Client: The target is a TIGR02444 family protein from Aestuariicella hydrocarbonica, with this sequence: MSVFGQPLWDFSLSLYACEGMEPLCLLLQDERQANVNAFLWALWLDENRIPVDRELWHTGMKRIESWHQWRVKPLRQLRRALPKRQPWLALRSRVKQWELAAEKKELHELQALSQGWDNLGGSPPACGQFCYRLLLLPETDPLQAELERVLTRWRGVENTSKAR

The starting minibinder is: SEELIESEENFQDAKELLQIIDEILKEIRELLEEAEEDGDDEEDIEEAKEVLKEVKEIKEEMSAFMKEMAKAYFGMKKDDDDDDDEDDD

Backbone model:
């Protein structure tokens, strides 16, 4: 189980259920060439206030580089090659399930790598802007404001469902 | 070492994906043969051929990467690289 209150996979699912998150991730993937799983991991680390420098970030990126190139991206390409109509729908659905499993494993590898990083010392940086910089995305990117709106909605939903 | 174990797991995972792609290629070929036998519209037959071509290209990319991973993994054991590369032919 995660050291940080919520496993990364569950965090990712709850965030994806929040309005605006899925379109934002598609834009990051398609227009910023971002690895969305790395992005979700950065957000999760930031929400848990884990101090991540560029060396730790690079270790994470190296850990998943082959898996992303070998499993996640080819399955995504395969799914996109199959039309959204008969007779392709059954095949497309199977590939979609394999793609999802590959993404889940990628997130689990990143979570496992970051076990114990809360023990590294130092002051955690302020929230989501630091994670955005770790992805080497400009602070002036208009998607950053949309990210902050999505995270605010997500935190509001999480606080309501837990607190009472 | 942890790096060697991870390299072997990645190599085996890539082999499994190639097997999955081969199963998908088989199903696409069967769908294309059925469309040709049933006299489906030429547009539907051409679509099946384009899907087959695209999936074959994905397989070729995966096969090339797998050979590079195999060279890296088996190169750590320092066997003759020619033995590792004979499957490239």
């Amino acid at each position: 189980m995660s050291v940080f209150g919520q496993p990364l996979w569950d965090f990712s699912l709850s965030l994806y259920a929040c309005e605006g998150m899925e379109p934002l991730c598609l834009l990051l993937q398609d227009e910023r060439q971002a690895n969305v799983n790395a992005f979700l991991w950065a957000l999760w680390l930031d929400e848990n206030r884990i101090p991540v420098d560029r060396e730790l970030w690079h270790t994470g990126m190296k850990r998943i580089e082959s898996w992303h190139q070998w499993r996640v991206k080819p399955l995504r390409q395969l799914r996109r090659a199959l039309p959204k109509r008969q007779p392709w729908l059954a095949l497309r659905s199977r590939v979609k399930q394999w793609e999802l499993a590959a993404e889940k494993k990628e997130l689990h590898e990143l979570q496992a790598l970051s076990q114990g990083w809360d023990n590294l010392g130092g002051s955690p940086p302020a929230c989501g802007q630091f994670c955005y910089r770790l992805l080497l995305l400009p602070e002036t990117d208009p998607l950053q404001a949309e990210l902050e709106r999505v995270l605010t909605r997500w935190r509001g939903v999480e606080n309501t469902s837990k607190a009472r | 070492s942890e790096e060697l174990i991870e390299s072997e797991e990645n190599f085996q995972d890539a082999k499994e994906l190639l097997q999955i792609i081969d199963e998908i290629l088989k199903e696409i070929r069967e769908l294309l043969e059925e469309a040709e036998e049933d006299g489906d519209d030429e547009e539907d037959i051409e679509e099946a051929k384009e899907v087959l071509k695209e999936v074959k290209e994905i397989k070729e990319e995966m096969s090339a990467f797998m050979k590079e991973m195999a060279k890296a993994y088996f190169g750590m054991k320092k066997d003759d690289d020619d033995d590792d590369d004979e499957d490239d032919d």

Consultant: All structures and binding changes discussed here are computed predictions, not measurements.

Client: Is the binder swap E47→W bad news for binding?

Consultant: Yes, it is predicted to be very bad news. E47, on the binder's second helix, forms a salt bridge with target R85, hydrogen-bonds to W88 and rests against P83. Tryptophan is bulky and cannot supply that charge. The variant has no reliable bound arrangement, so its new contacts are unknown.

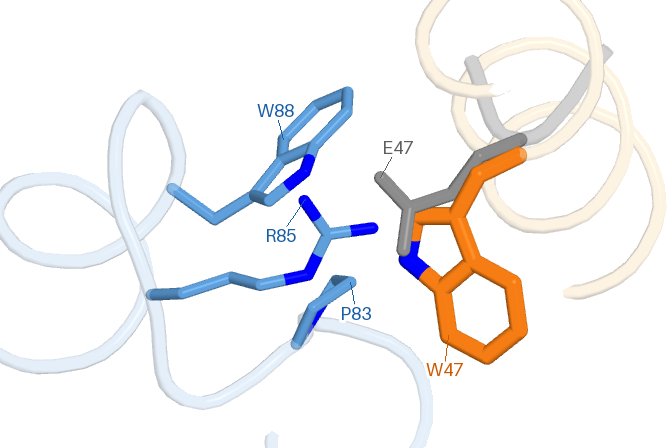
E47→W laid onto the starting pose near target P83, R85 and W88, with the old side chain gray, the new one orange and target residues blue. Here and below, any dashes link polar atoms that lie close in one sampled model; the text goes by what most predictions agree on, which may be fewer bonds.

Client: True or false: relative to the starting design, I24→V would favor binding.

Consultant: True, as modelled, and this variant becomes the working design. On the first helix, I24 touches target L78, V95 and W98, while valine touches L78 and L91. Being one carbon smaller, it may settle more comfortably into this hydrophobic patch.

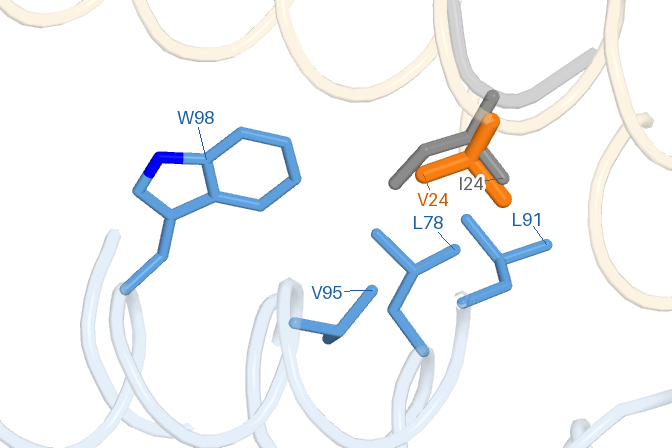
I24→V beside target L78, L91, V95 and W98.

Client: Would V24→M, L31→I, E47→K and I58→F together make binding worse or better?

Consultant: Much worse, by prediction. M24 trades target L91 for L82 and V95, I31 keeps P87 and W88, and F58 adds P74. K47 loses both polar links and puts a positive charge near target R85, although binder D44 picks up a salt bridge there. That charge reversal is a plausible culprit, but the four swaps cannot be separated.

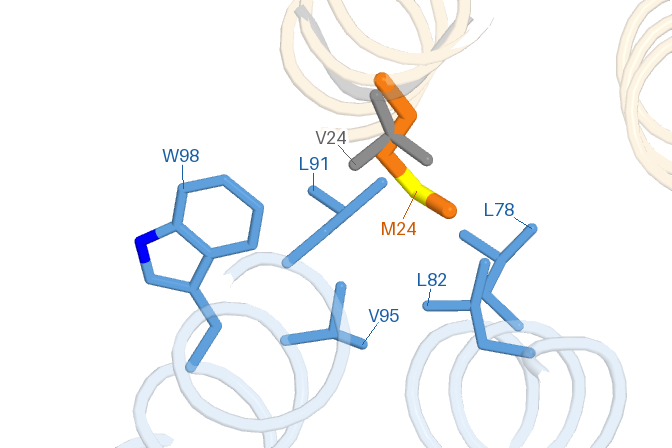
V24→M among target L78, L82, L91, V95 and W98.

Client: Does combining I28→W, E54→S, I58→H and M62→Y strengthen the binder's hold?

Consultant: No, predicted binding gets far weaker. W28 reaches target A81 and L82 as well as W88, and Y62 adds a hydrogen bond to Q77. However, S54 leaves A81, and H58 loses L78 and only grazes Q77. Binder E47 and V51 also lose their contacts with W88, suggesting a disturbed fit that I cannot pin on one swap.

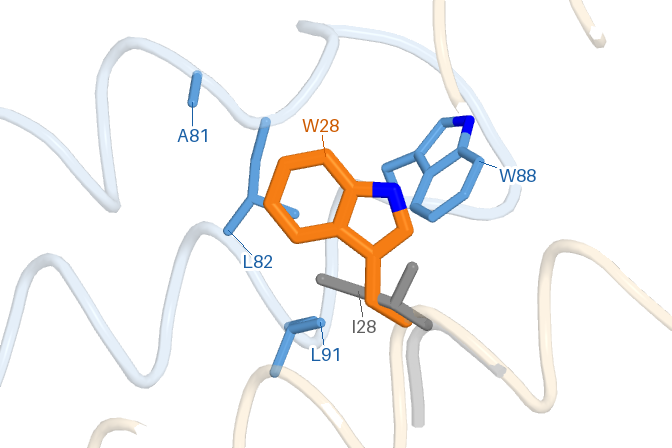
I28→W near target A81, L82, W88 and L91.

Client: What is your best estimate: does A48→P strengthen, weaken or preserve binding?

Consultant: It weakens it greatly, by this estimate. Both residues lie against target W88, so the contacts don't explain the drop. Proline lacks the backbone hydrogen that a helix needs for its bonding, and it may distort the binder's second helix.

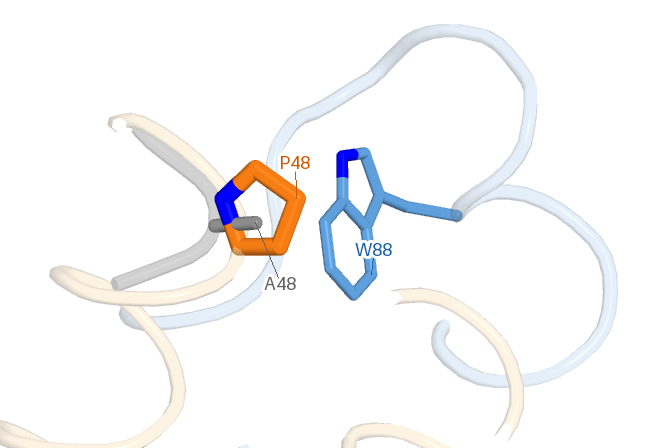
A48→P against target W88.

Client: Comment on whether L31→A favors or disfavors binding.

Consultant: It disfavors binding in the model. L31, on the first helix, covers target P87 and W88, whereas alanine reaches only W88. The shorter side chain probably leaves that nonpolar surface partly uncovered.

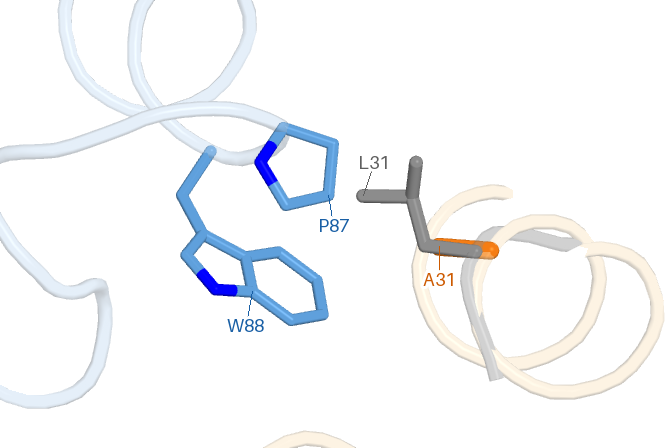
L31→A beside target P87 and W88.

Client: Is A48→L bad news?

Consultant: Yes, the predicted loss is large. Alanine sits directly against target W88, and with leucine no dependable pose emerges. I infer that there is too little room here for a bigger side chain, even a hydrophobic one that suits helices.

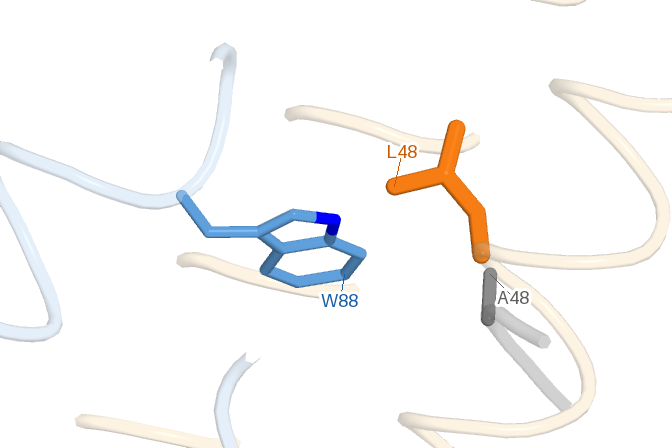
A48→L next to target W88.

Client: True or false: relative to the working design, V51→T would favor binding.

Consultant: False; it is expected to disfavor binding. V51, on the second helix, touches target P83 and W88. Threonine keeps only W88, while binder D44 gains a salt bridge to R85. Threonine has nearly valine's shape but replaces a methyl with a hydroxyl, which likely suits these nonpolar rings poorly.

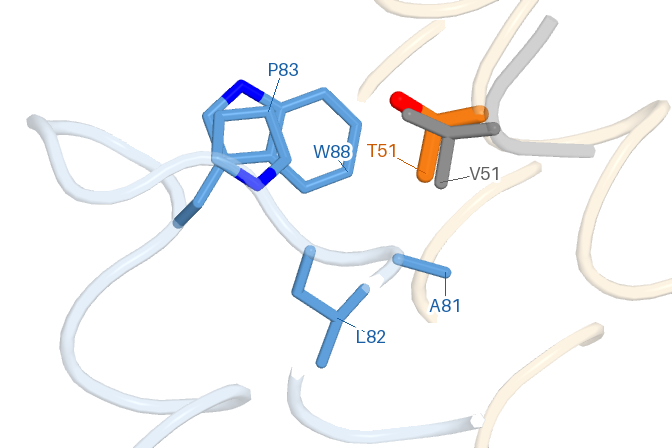
V51→T near target A81, L82, P83 and W88.

Client: Would I28→W alone make the binder worse or better?

Consultant: Far worse, the model says. I28, on the first helix, nestles against target W88, and the tryptophan variant yields no trustworthy pose. The large ring probably crowds this spot. It could have been enough to sink the earlier combination containing it, though that doesn't clear the other swaps.

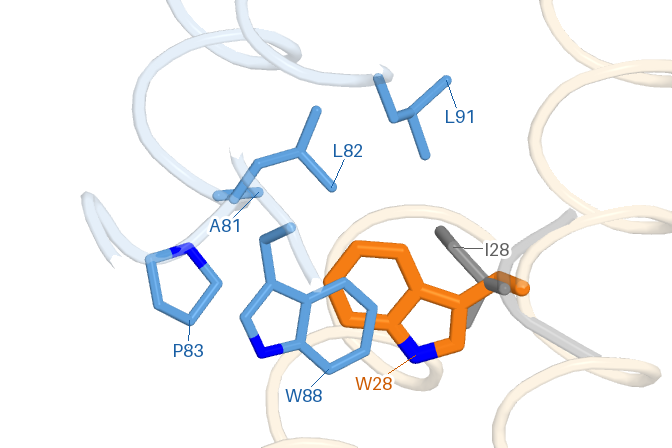
I28→W laid onto the working design's pose near target A81, L82, P83, W88 and L91.

Client: Does V24→L strengthen the hold on the target?

Consultant: No, computed binding gets much weaker. Leucine keeps target L78 and L91 and adds V95, and binder I21 now touches L78, so lost contacts are not the explanation. Since valine also outperforms isoleucine, this position seems to prefer a compact side chain.

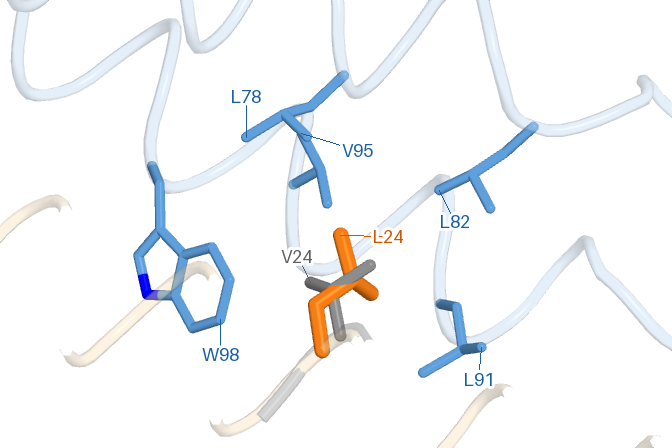
V24→L among target L78, L82, L91, V95 and W98.

Client: Does I20→M strengthen, weaken or preserve binding, in your estimate?

Consultant: It strengthens it, by this estimate, and the working design now carries M20 with V24. On the first helix, I20 touches only target W98. Methionine keeps that contact and extends to L75 and R71, while binder V24 also meets W98. A long, flexible chain seems better able to span this stretch.

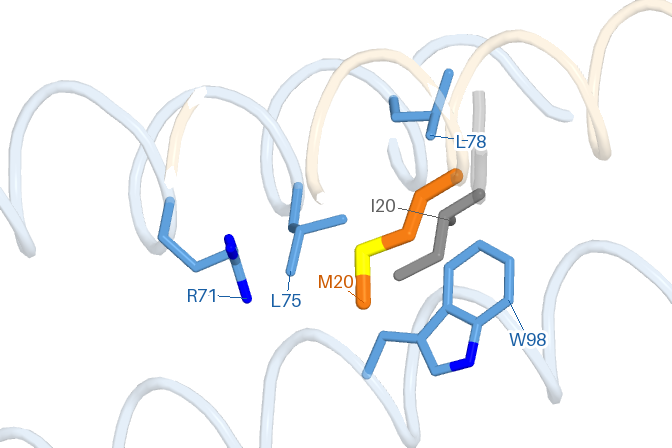
I20→M near target R71, L75, L78 and W98.

Client: With M20 in place, does V51→T favor or disfavor binding?

Consultant: It strongly disfavors predicted binding. This time threonine retains both target P83 and W88. Binder D44 again pairs with R85, and binder M69 loses W70. These shifts don't readily explain the size of the drop, but both threonine variants point to a preference for a nonpolar side chain.

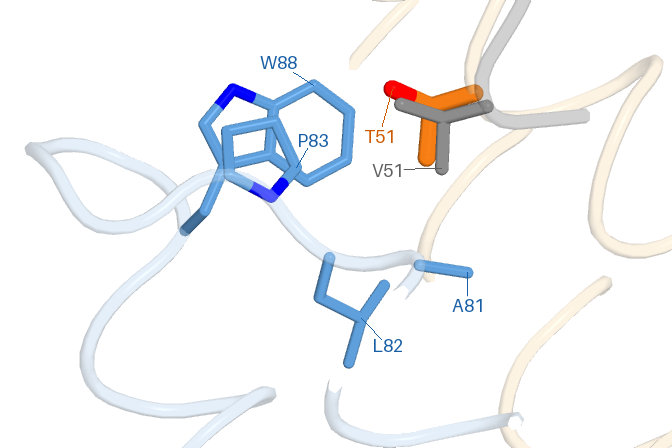
V51→T beside target A81, L82, P83 and W88.

Client: Is the set E9→L, L17→F, L31→R and F65→S bad news?

Consultant: No, it is predicted to be neither good nor bad, so the working design stays. Position 9 has no lasting target contact either way. F17 still meets target P74 and L75, R31 still meets P87 and W88, and S65 still meets W70. Elsewhere, binder D13 trades a backbone hydrogen bond with R71 for packing, and I21 gains L78 as I58 loses it. These positions may be tolerant, or gains and losses may cancel.

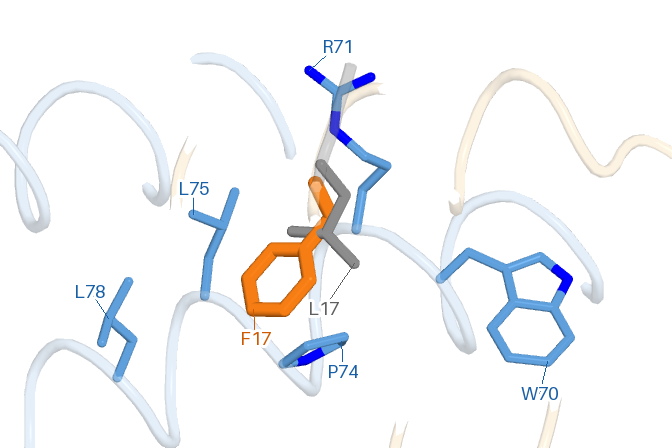
L17→F near target W70, R71, P74, L75 and L78.

Client: True or false: E47→Q would favor binding.

Consultant: False; it would sharply disfavor binding, as computed. Glutamine still rests on target P83 and hydrogen-bonds to W88, but the salt bridge with R85 becomes a neutral hydrogen bond. With shape nearly unchanged, this suggests that the negative charge itself matters, consistent with the tryptophan and lysine variants.

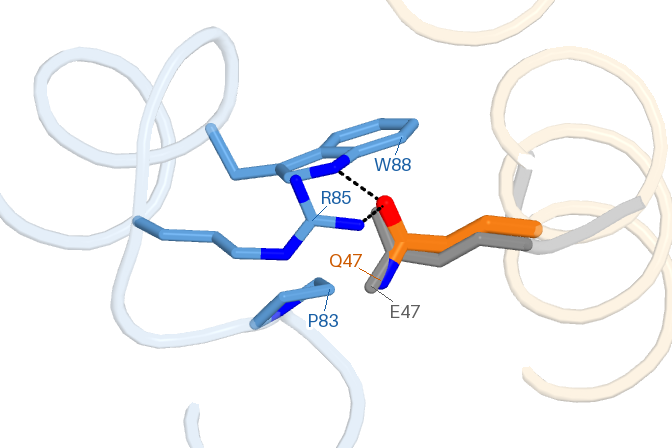
E47→Q beside target P83, R85 and W88.

Client: Would E6→R, D13→N, L17→F and F65→W together make binding worse or better?

Consultant: Better, by prediction, and all four enter the working design. Where E6 had no steady contact, R6 hydrogen-bonds to the backbone of target K62, despite their like charges. N13 keeps W67, packs against R71 in place of a backbone hydrogen bond, and bonds to S66. F17 adds L78 to P74 and L75, and W65 stays on W70.

Binder E9 and N10 also engage target S66, and N10 meets W70, while E47 loses P83 and I58 loses L78. The first helix seems to grip a longer stretch of target, but no single swap can take the credit.

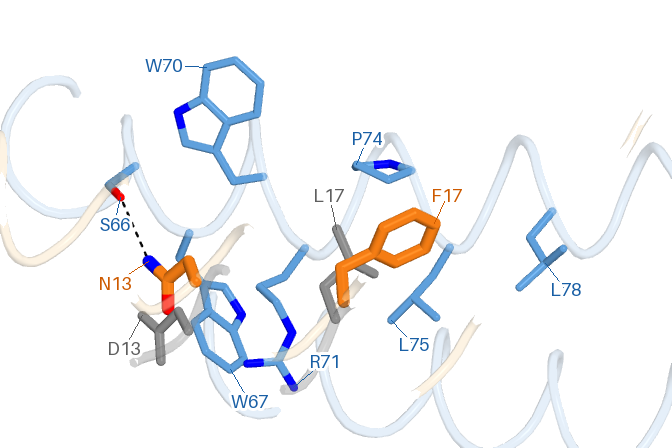
L17→F and D13→N near target S66, W67, W70, R71, P74, L75 and L78.

Client: Does F17→Y strengthen the binder's hold?

Consultant: No, modelled binding gets weaker. Tyrosine keeps target L75, touches R71 and hydrogen-bonds to its backbone, but gives up P74 and L78. Binder N10 shifts a hydrogen bond from S66 to R71, and E9 leaves S66. Accommodating the hydroxyl may pull the ring off its hydrophobic seat.

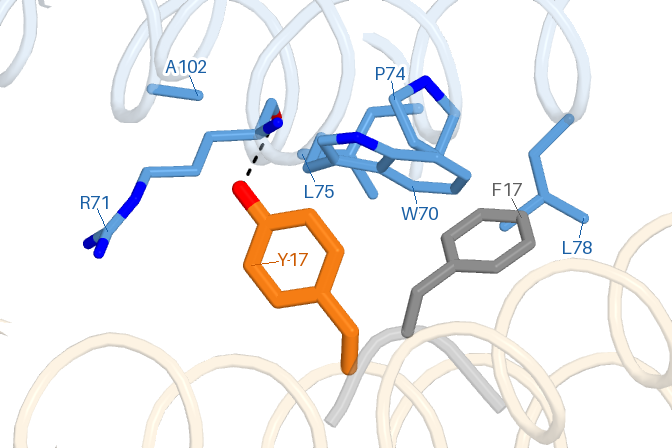
F17→Y among target W70, R71, P74, L75, L78 and A102.

Client: What is your estimate for M62→L: strengthened, weakened or preserved binding?

Consultant: Weakened, by this estimate. M62, on the binder's second helix, bridges target W70 and P74, while leucine reaches only W70. Binder A14 gains W70 and E47 regains P83, apparently without compensating. Methionine's longer reach probably matters here.

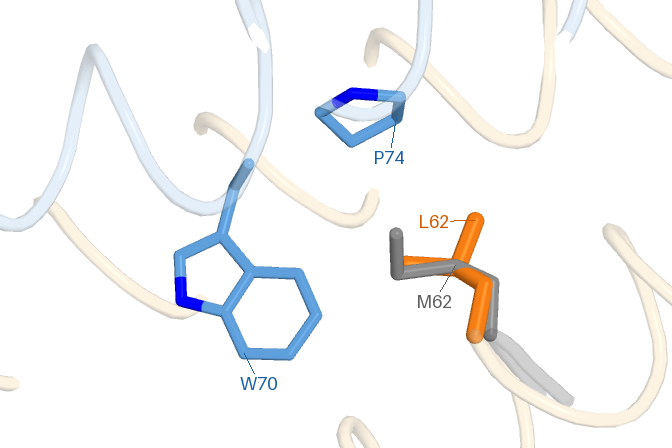
M62→L beside target W70 and P74.

Client: Which design comes out best overall?

Consultant: The one carrying E6→R, D13→N, L17→F, I20→M, I24→V and F65→W. It is predicted to bind far better than the start, with a confidently modelled interface: SEELIRSEENFQNAKEFLQMIDEVLKEIRELLEEAEEDGDDEEDIEEAKEVLKEVKEIKEEMSAWMKEMAKAYFGMKKDDDDDDDEDDD

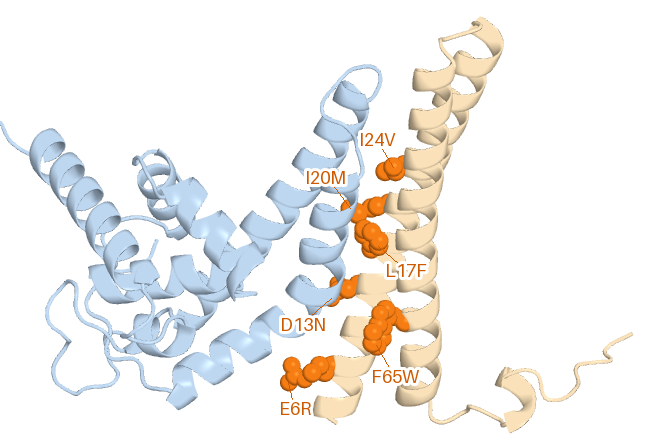
The whole final complex, with the target pale blue, the binder pale orange and side chains that differ from the start as orange spheres.

Client: What does this target want from a binder?

Consultant: The predictions favor two helices covering a largely hydrophobic surface, with polar links at its ends. Around target W88, they favor a negative glutamate at binder position 47 to pair with R85, a small alanine at 48, a nonpolar valine at 51, isoleucine at 28, and enough length at 31 to reach P87.

Across target P74, L75, L78, L91 and W98, they favor compact valine at binder position 24, flexible methionine at 20, and phenylalanine over tyrosine at 17. Methionine at 62 spans target W70 and P74. Binder R6, N13 and W65, near target K62, S66 and W70, are supported only as a group with F17.

The predictions argue against removing the charge at binder position 47, adding bulk at 24, 28 or 48, putting proline at 48, adding a hydroxyl at 17 or 51, and shortening the reach at 31 or 62. Extra contacts alone do not guarantee better predicted binding.